# Residue replacements in a minibinder against a glutamine amidotransferase domain-containing protein

Target, a glutamine amidotransferase domain-containing protein (possibly a single domain): MKVDTILVFDFGGQYCHLIARRVRENHVYSEIVPYDTTTEEIVRLKEKFNIKGIILSGGPLEVYAESSPKLDKKILDLGIPILGIS

Starting binder, 91 residues: MEDLLNLPIDEYIEEVKNRYKKPMAELTKDNPNATFDVKLVLPKEIIEAAIKKGIIDEKDVKEIIYLMVNAIAEAMDEFLEIEKLKKKLKQ

Folding the sequences together gives this model.
Amino acid sequence: MKVDTILVFDFGGQYCHLIARRVRENHVYSEIVPYDTTTEEIVRLKEKFNIKGIILSGGPLEVYAESSPKLDKKILDLGIPILGIS
Amino acid sequence: MEDLLNLPIDEYIEEVKNRYKKPMAELTKDNPNATFDVKLVLPKEIIEAAIKKGIIDEKDVKEIIYLMVNAIAEAMDEFLEIEKLKKKLKQ
Repeated sequence: MKVDTILVFDFGGQYCHLIARRVRENHVYSEIVPYDTTTEEIVRLKEKFNIKGIILSGGPLEVYAESSPKLDKKILDLGIPILGIS
Repeated sequence: MEDLLNLPIDEYIEEVKNRYKKPMAELTKDNPNATFDVKLVLPKEIIEAAIKKGIIDEKDVKEIIYLMVNAIAEAMDEFLEIEKLKKKLKQ
């Protein structure tokens, strides 16, 4: 069985490692990935991990908007809960 | 917690934010230029449709959201305490 995992996207904030540690303290694996991680890369990660959620850390929420060039918009179609920090 | 599980996703997220040991708004009260909030980026309609189709379990989604919101709040609370200590040491 694949391990339950929450991905933390690093948009340059100071919180990514703190968030990942707090997730792990709740017995869920967490991995920090670059802000420009593509949907294809996430699909490959899903071969190894049961990706249950995504946290977008460190940008204004407008960076996460569908029109923003920094976020791969196809990620929104994965059906995985995505929370943004602003 | 069981009462929370009856809420629609958008109301659930707001209630979880309010139940952290201090309100999310209080974390940024000492920095008026800092806006700190946690929001669902994925449209709630996509999640609700997936639940209706049985692709994802509503309880599992809410449990994951609960975990993420609390981890974020705890991380932010810790970050702000560290920043306060840094200010004191520089004085």

The site comprised target helices bearing Y15, L18, I19, R22 and V23, strands bearing I6, I55 and I82 to S86, and nearby loops. The binder paired its backbone from D37 to V41 with the target's I82 to S86 strand and laid its third helix across the neighbouring, largely nonpolar surface.

Every structure and binding effect described here was predicted by computation rather than measured. Each round applied replacements to the best design so far, called the incumbent. Replacements always refer to the binder.

## Round 1: I64Q/M76I

The prediction for I64Q/M76I suggested little effect on binding, so the starting design remained the incumbent. Q64 lay against target K52 as isoleucine had, while I76 lost methionine's contact with target Y15. Elsewhere, binder I56 reached target G79 and binder F36 left target I85, so gains and losses may have balanced.

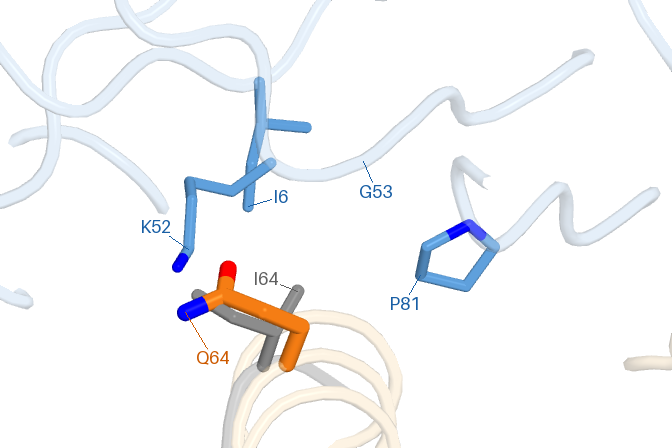
I64Q is shown with target I6, K52, G53 and P81, with the old side chain gray, the new one orange and target residues blue. Here and below, any dashes link polar atoms that lie close in one sampled model; a bond that most other predictions lack is treated as absent in the text.

## Round 2: K39V/M68F

With K39V/M68F in place, the binder was predicted to fall far short of the incumbent and was discarded. V39 kept the backbone hydrogen bond to target G84 but lost target L61. Binder M68 had nestled among target I6, G53, I55, P81 and L83; F68 exchanged P81 for target I54, and binder I65 and I72 also lost contacts. A rigid ring may have fitted less well than flexible methionine, although its effect was not isolated.

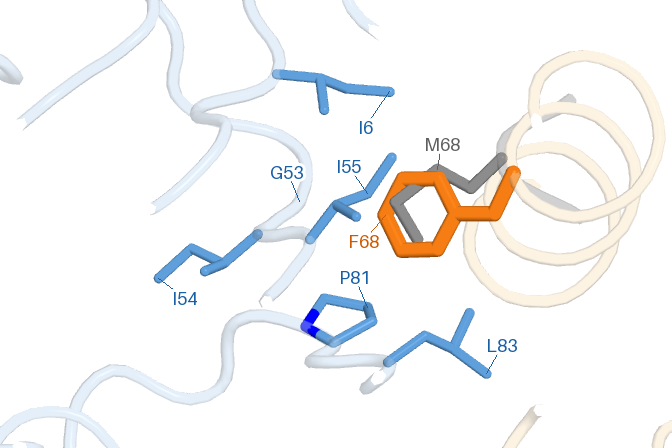
M68F is shown among target I6, G53, I54, I55, P81 and L83.

## Round 3: L67F/M68E

L67F/M68E was a heavy loser for predicted binding, and the incumbent stayed. The variant could not be placed reliably on the target, leaving its contacts unknown. Binder L67 had touched target V23, N26 and V28, and binder M68 had occupied a nonpolar pocket. Burying glutamate there would strip water from a charged group, a plausible cost, though the larger F67 may have contributed.

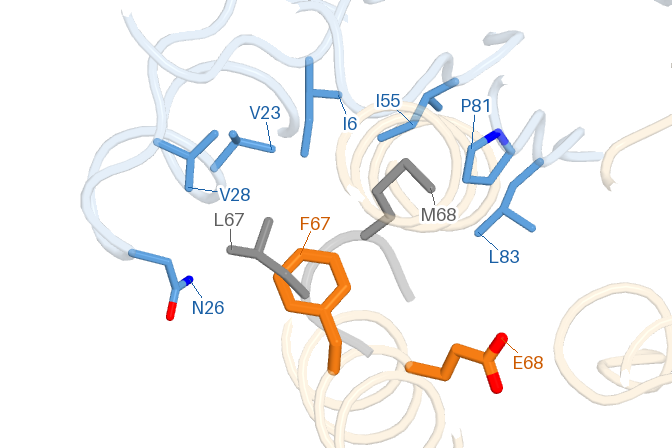
L67F/M68E is laid onto the earlier design's pose, near target I6, V23, N26, I55 and L83.

## Round 4: A50F/A71V

Modelling indicated that A50F/A71V helped binding, and this design became the incumbent. A50, in the binder's second helix, had made no lasting contact, whereas F50 reached target D77 and G79. In the third helix, V71 kept alanine's contacts with target R22 and V23 and added target I19. Binder I64 also gained target I6 and P81. Both larger side chains plausibly filled unused space, but the credit belonged to the pair.

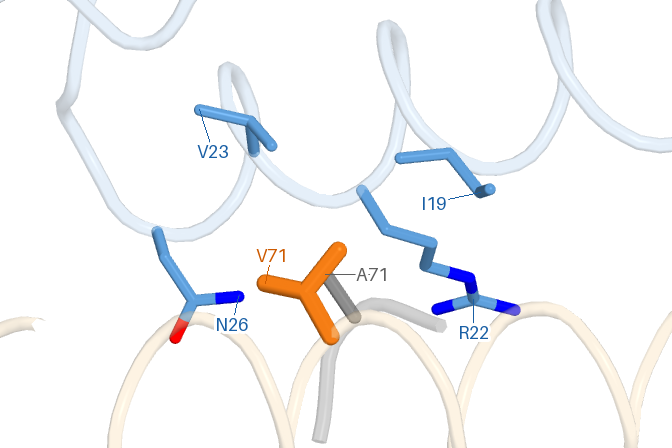
A71V is shown beside target I19, R22, V23 and N26.

## Round 5: V38I/L40E

Carrying V38I/L40E, the binder was expected to underperform the incumbent and was dropped. Both positions lay in the binder's strand. I38, like valine, only grazed target L83 and G84. L40 had rested against target L83, but E40 scarcely reached it, suggesting that a carboxylate was a poor partner for this hydrophobic patch.

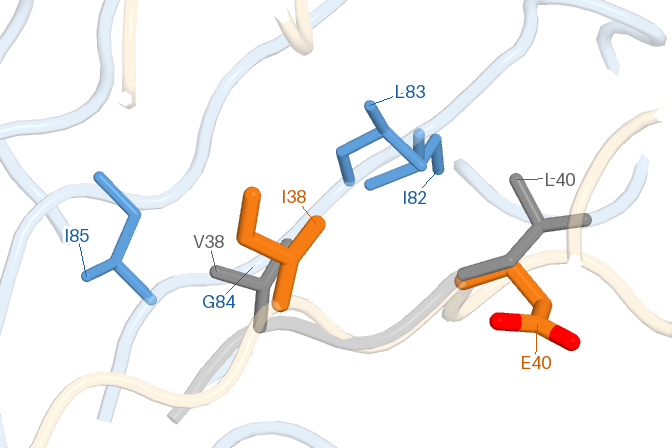
V38I/L40E is shown alongside target I82, L83, G84 and I85.

## Round 6: M24W/K39T/A75W

M24W/K39T/A75W lost by a wide margin in computed binding and was rejected. Binder W24 made no persistent contact, and T39 kept its backbone bond but lost target L61. Binder A75 had sat against target L18 and I19; W75 also reached target Y15 and I85. Meanwhile, the binder's loop at V41 and L42 lost packing against target L56, I82 and L76. The bulky indole may have gained local contacts by displacing other parts of the interface.

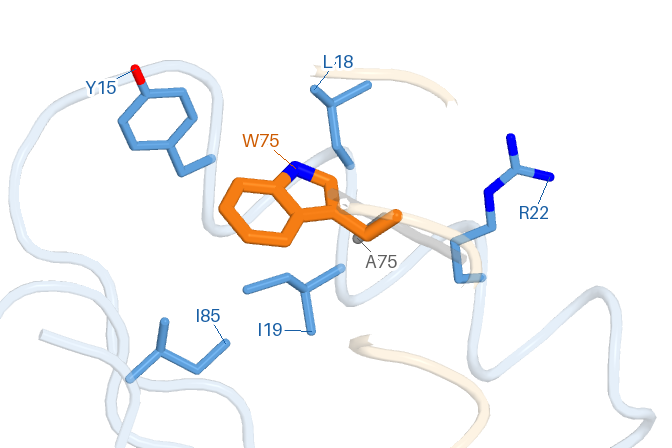
A75W is shown with target Y15, L18, I19, R22 and I85.

## Round 7: V41L/L42T/F79H

The calculation suggested that V41L/L42T/F79H improved binding, and all three entered the incumbent. L41 kept the backbone bond to target I82 and packing against target L56 and I82, while trading target Y64 for G84. L42 had touched target L76; T42 instead hydrogen-bonded to the backbone of target I80 and I82. H79 retained target Y15 but gave up target Q14 and L18. Threonine may have secured the end of the strand pairing by satisfying backbone polar groups, though it was not tested alone.

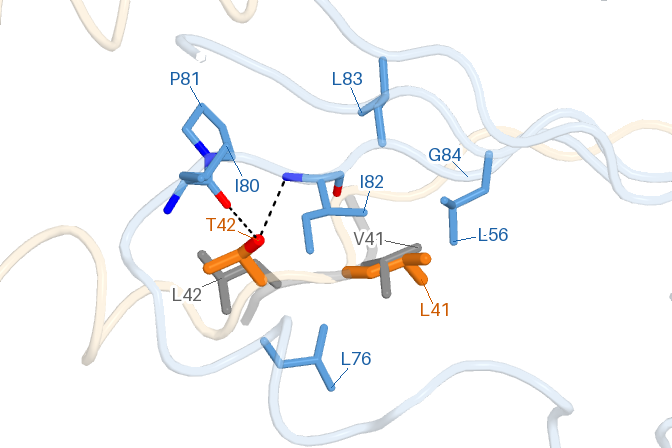
V41L/L42T is shown with target L56, L76 and I80 to G84.

## Round 8: T35S/D60E

With T35S/D60E, the binder roughly matched the incumbent in predicted binding, and neither replacement was kept. S35 brushed target S86 much as threonine had. The longer E60 formed a salt bridge with target K52, which D60 had hardly reached. Such pairs often yield little because water competes for both charges, which may have applied here.

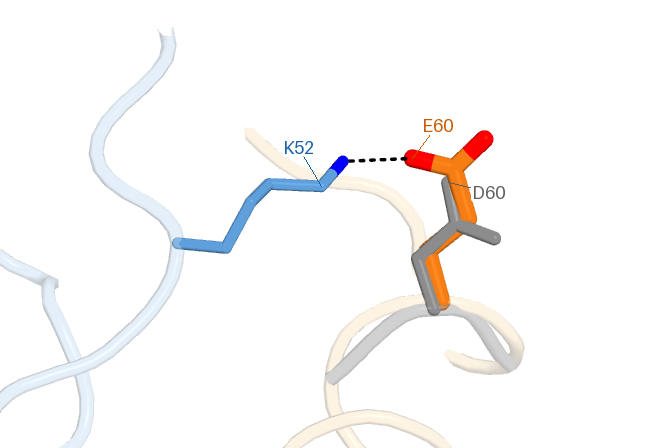
D60E is shown beside target K52.

## Round 9: K39A/L41V

K39A/L41V counted as neutral for modelled binding, leaving the incumbent unchanged. Both positions kept their backbone hydrogen bonds. A39 gained target L61, and V41 recovered target Y64 in place of G84. The pairing apparently tolerated smaller side chains here, which hinted that L41 had not been the main source of the gain in round 7.

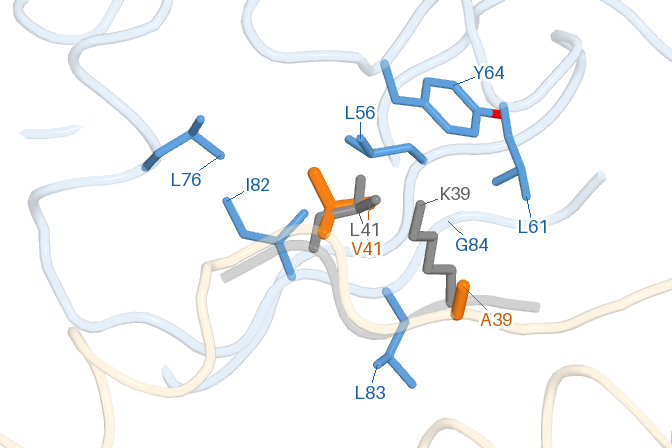
K39A/L41V is shown with target L56, L61, Y64, I82 and G84.

## Round 10: D3E/K22E/I82K

D3E/K22E/I82K appeared binding-neutral in the prediction and was not adopted. Binder positions 3 and 22 had no stable contact before or after. Binder I82 had none either, while K82 brought a positive charge near target R21. Any repulsion was apparently small or offset, perhaps because lysine could bend toward solvent.

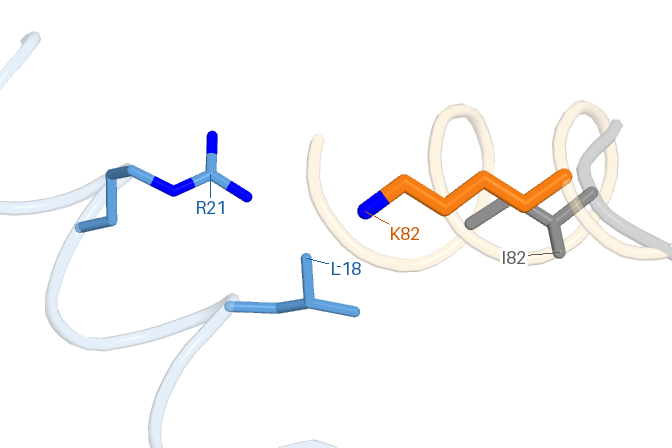
The binder's I82K is shown near target L18 and R21.

## Round 11: L41V/T42L/V71A

With L41V/T42L/V71A restoring three starting residues, the binder was predicted to underperform the incumbent severely and was discarded. V41 kept its backbone bond but lost packing against target L56 and G84. L42 lacked threonine's hydrogen bonds, and A71 no longer reached target I19. Because L41V had been tolerated in round 9, the loss of T42, V71 or both was the likelier cause.

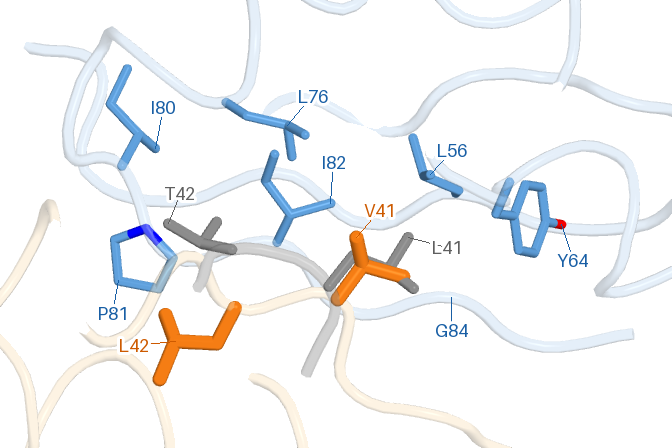
L41V/T42L is shown with target L56, Y64, I80, P81 and I82.

## Round 12: V38I/F50I

V38I/F50I was a loser for predicted binding, so the incumbent stood. I38 gained contact with target I85. F50 had covered target L78 and G79, but I50 held only G79, and binder I46 lost target D77. Isoleucine may have lacked the ring's reach, although V38I, also present in round 5, could not be cleared.

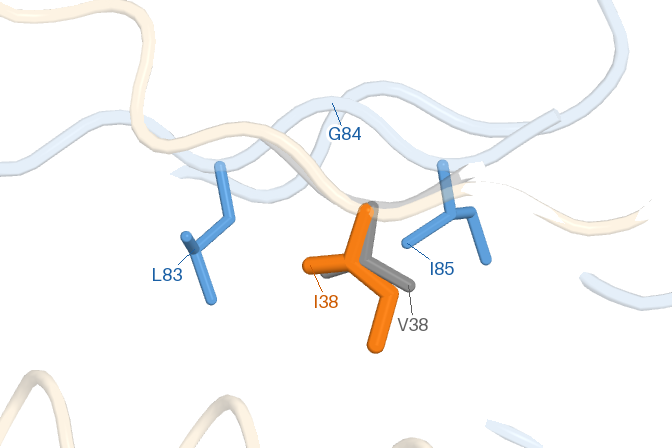
V38I is shown beside target L83, G84 and I85.

## Round 13: F50N/I65M/L67I

Modelling suggested that F50N/I65M/L67I hurt binding, and the set was dropped. N50 only skimmed target L78 and G79. M65 preserved the contact with target P81, while I67 loosened leucine's contact with target N26. Poorer packing at binder position 50, 67 or both offered a reasonable explanation.

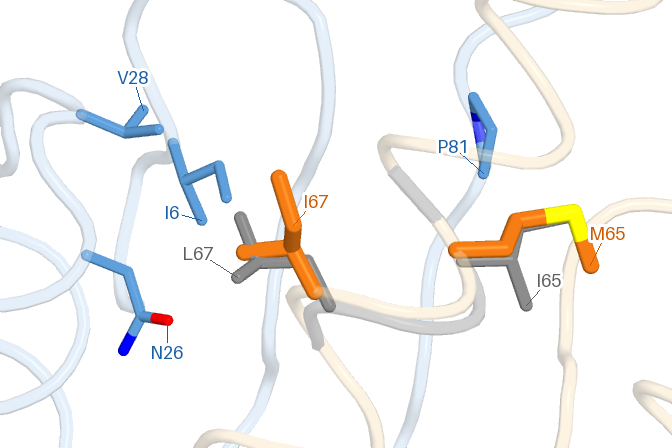
I65M/L67I is shown with target I6, N26, V28 and P81.

## Round 14: I56N/I64Q/E74G

With I56N/I64Q/E74G in place, the binder trailed the incumbent in computed binding and was set aside. In a binder loop, N56 turned a glancing contact with target G79 into a hydrogen bond to its backbone. However, Q64 lost target I6, and G74 largely lost target R22. I64Q had been tolerated in round 1, before binder I64 engaged target I6, so its cost may have depended on context. Glycine may also have destabilized the third helix.

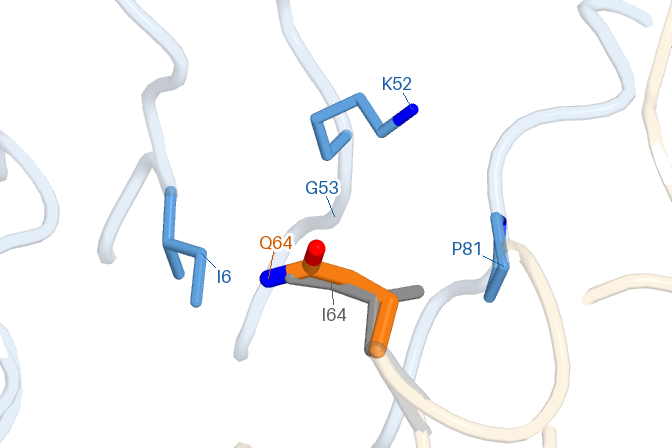
I64Q is shown among target I6, K52, G53 and P81.

## Round 15: F50I/I72G

F50I/I72G came out a loser for modelled binding and was not retained. I50 again lost target L78. Binder I72 had lain against target L83 and I85, whereas G72 kept only a faint contact with I85. Glycine probably left a gap in the nonpolar interface, although either replacement could have caused the decline.

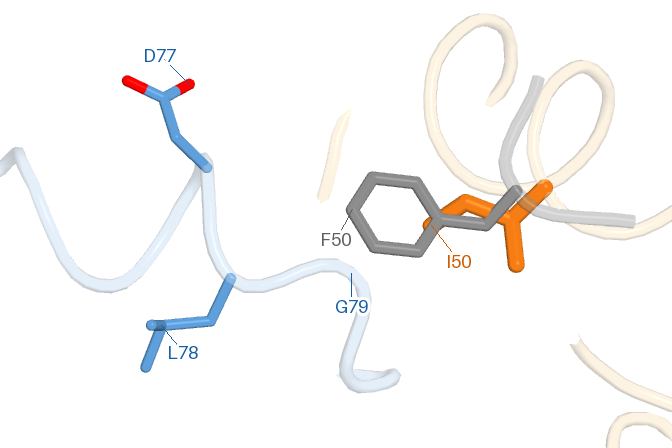
F50I is shown beside target D77, L78 and G79.

## Round 16: L41E/I46F/M68R

The prediction for L41E/I46F/M68R indicated a large loss of binding, and the incumbent stayed. No dependable bound arrangement emerged, so only the earlier contacts offered clues. Binder L41 had packed against target L56, I82 and G84, binder I46 against target D77, and binder M68 into the nonpolar pocket. Charges at positions 41 and 68 probably suited those surroundings poorly; the part played by F46 was unknown.

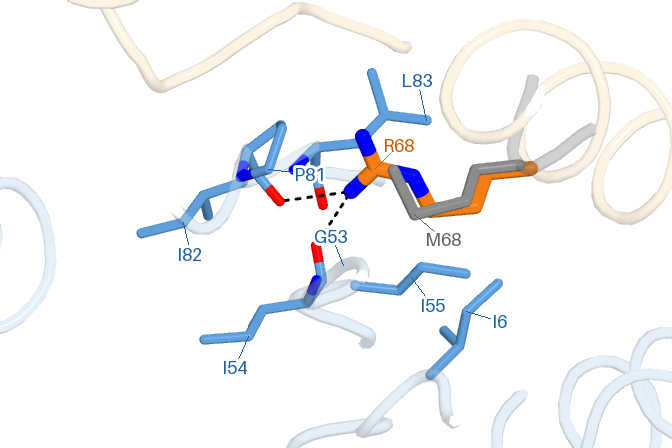
M68R is shown with target I6, G53, I55, P81 and L83.

## The resulting design

The best design overall came from round 7 and carried V41L/L42T/A50F/A71V/F79H. It was predicted to bind far better than the start, with a confidently modelled interface.

Final binder: MEDLLNLPIDEYIEEVKNRYKKPMAELTKDNPNATFDVKLLTPKEIIEAFIKKGIIDEKDVKEIIYLMVNVIAEAMDEHLEIEKLKKKLKQ

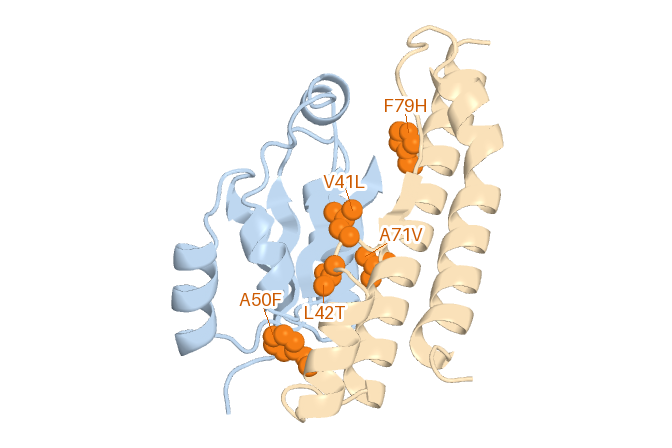
The whole final complex is shown with the target pale blue, the binder pale orange and side chains that differ from the start as orange spheres.

## What this target wanted from a binder

The predictions favored backbone pairing from binder positions 37, 39 and 41 to target S86, G84 and I82, extended by threonine's hydrogen bonds at binder position 42. Along that stretch of the binder, the better designs had leucine at 40 and either leucine or valine at 41.

They also favored well-fitted nonpolar side chains: binder F50 over target L78 and G79, flexible M68 in the pocket around target I6, I55 and L83, V71 against target I19, and I72 against target L83 and I85. The best design kept a small A75, with E74 and E78 beside target R22. Because replacements came in groups, these individual preferences remained inferences.

The predictions disfavored designs with charges at binder positions 40, 41 or 68, aromatic bulk at 68 or 75, smaller residues at 50, or glycine in the third helix. An added salt bridge to target K52 brought no evident predicted gain.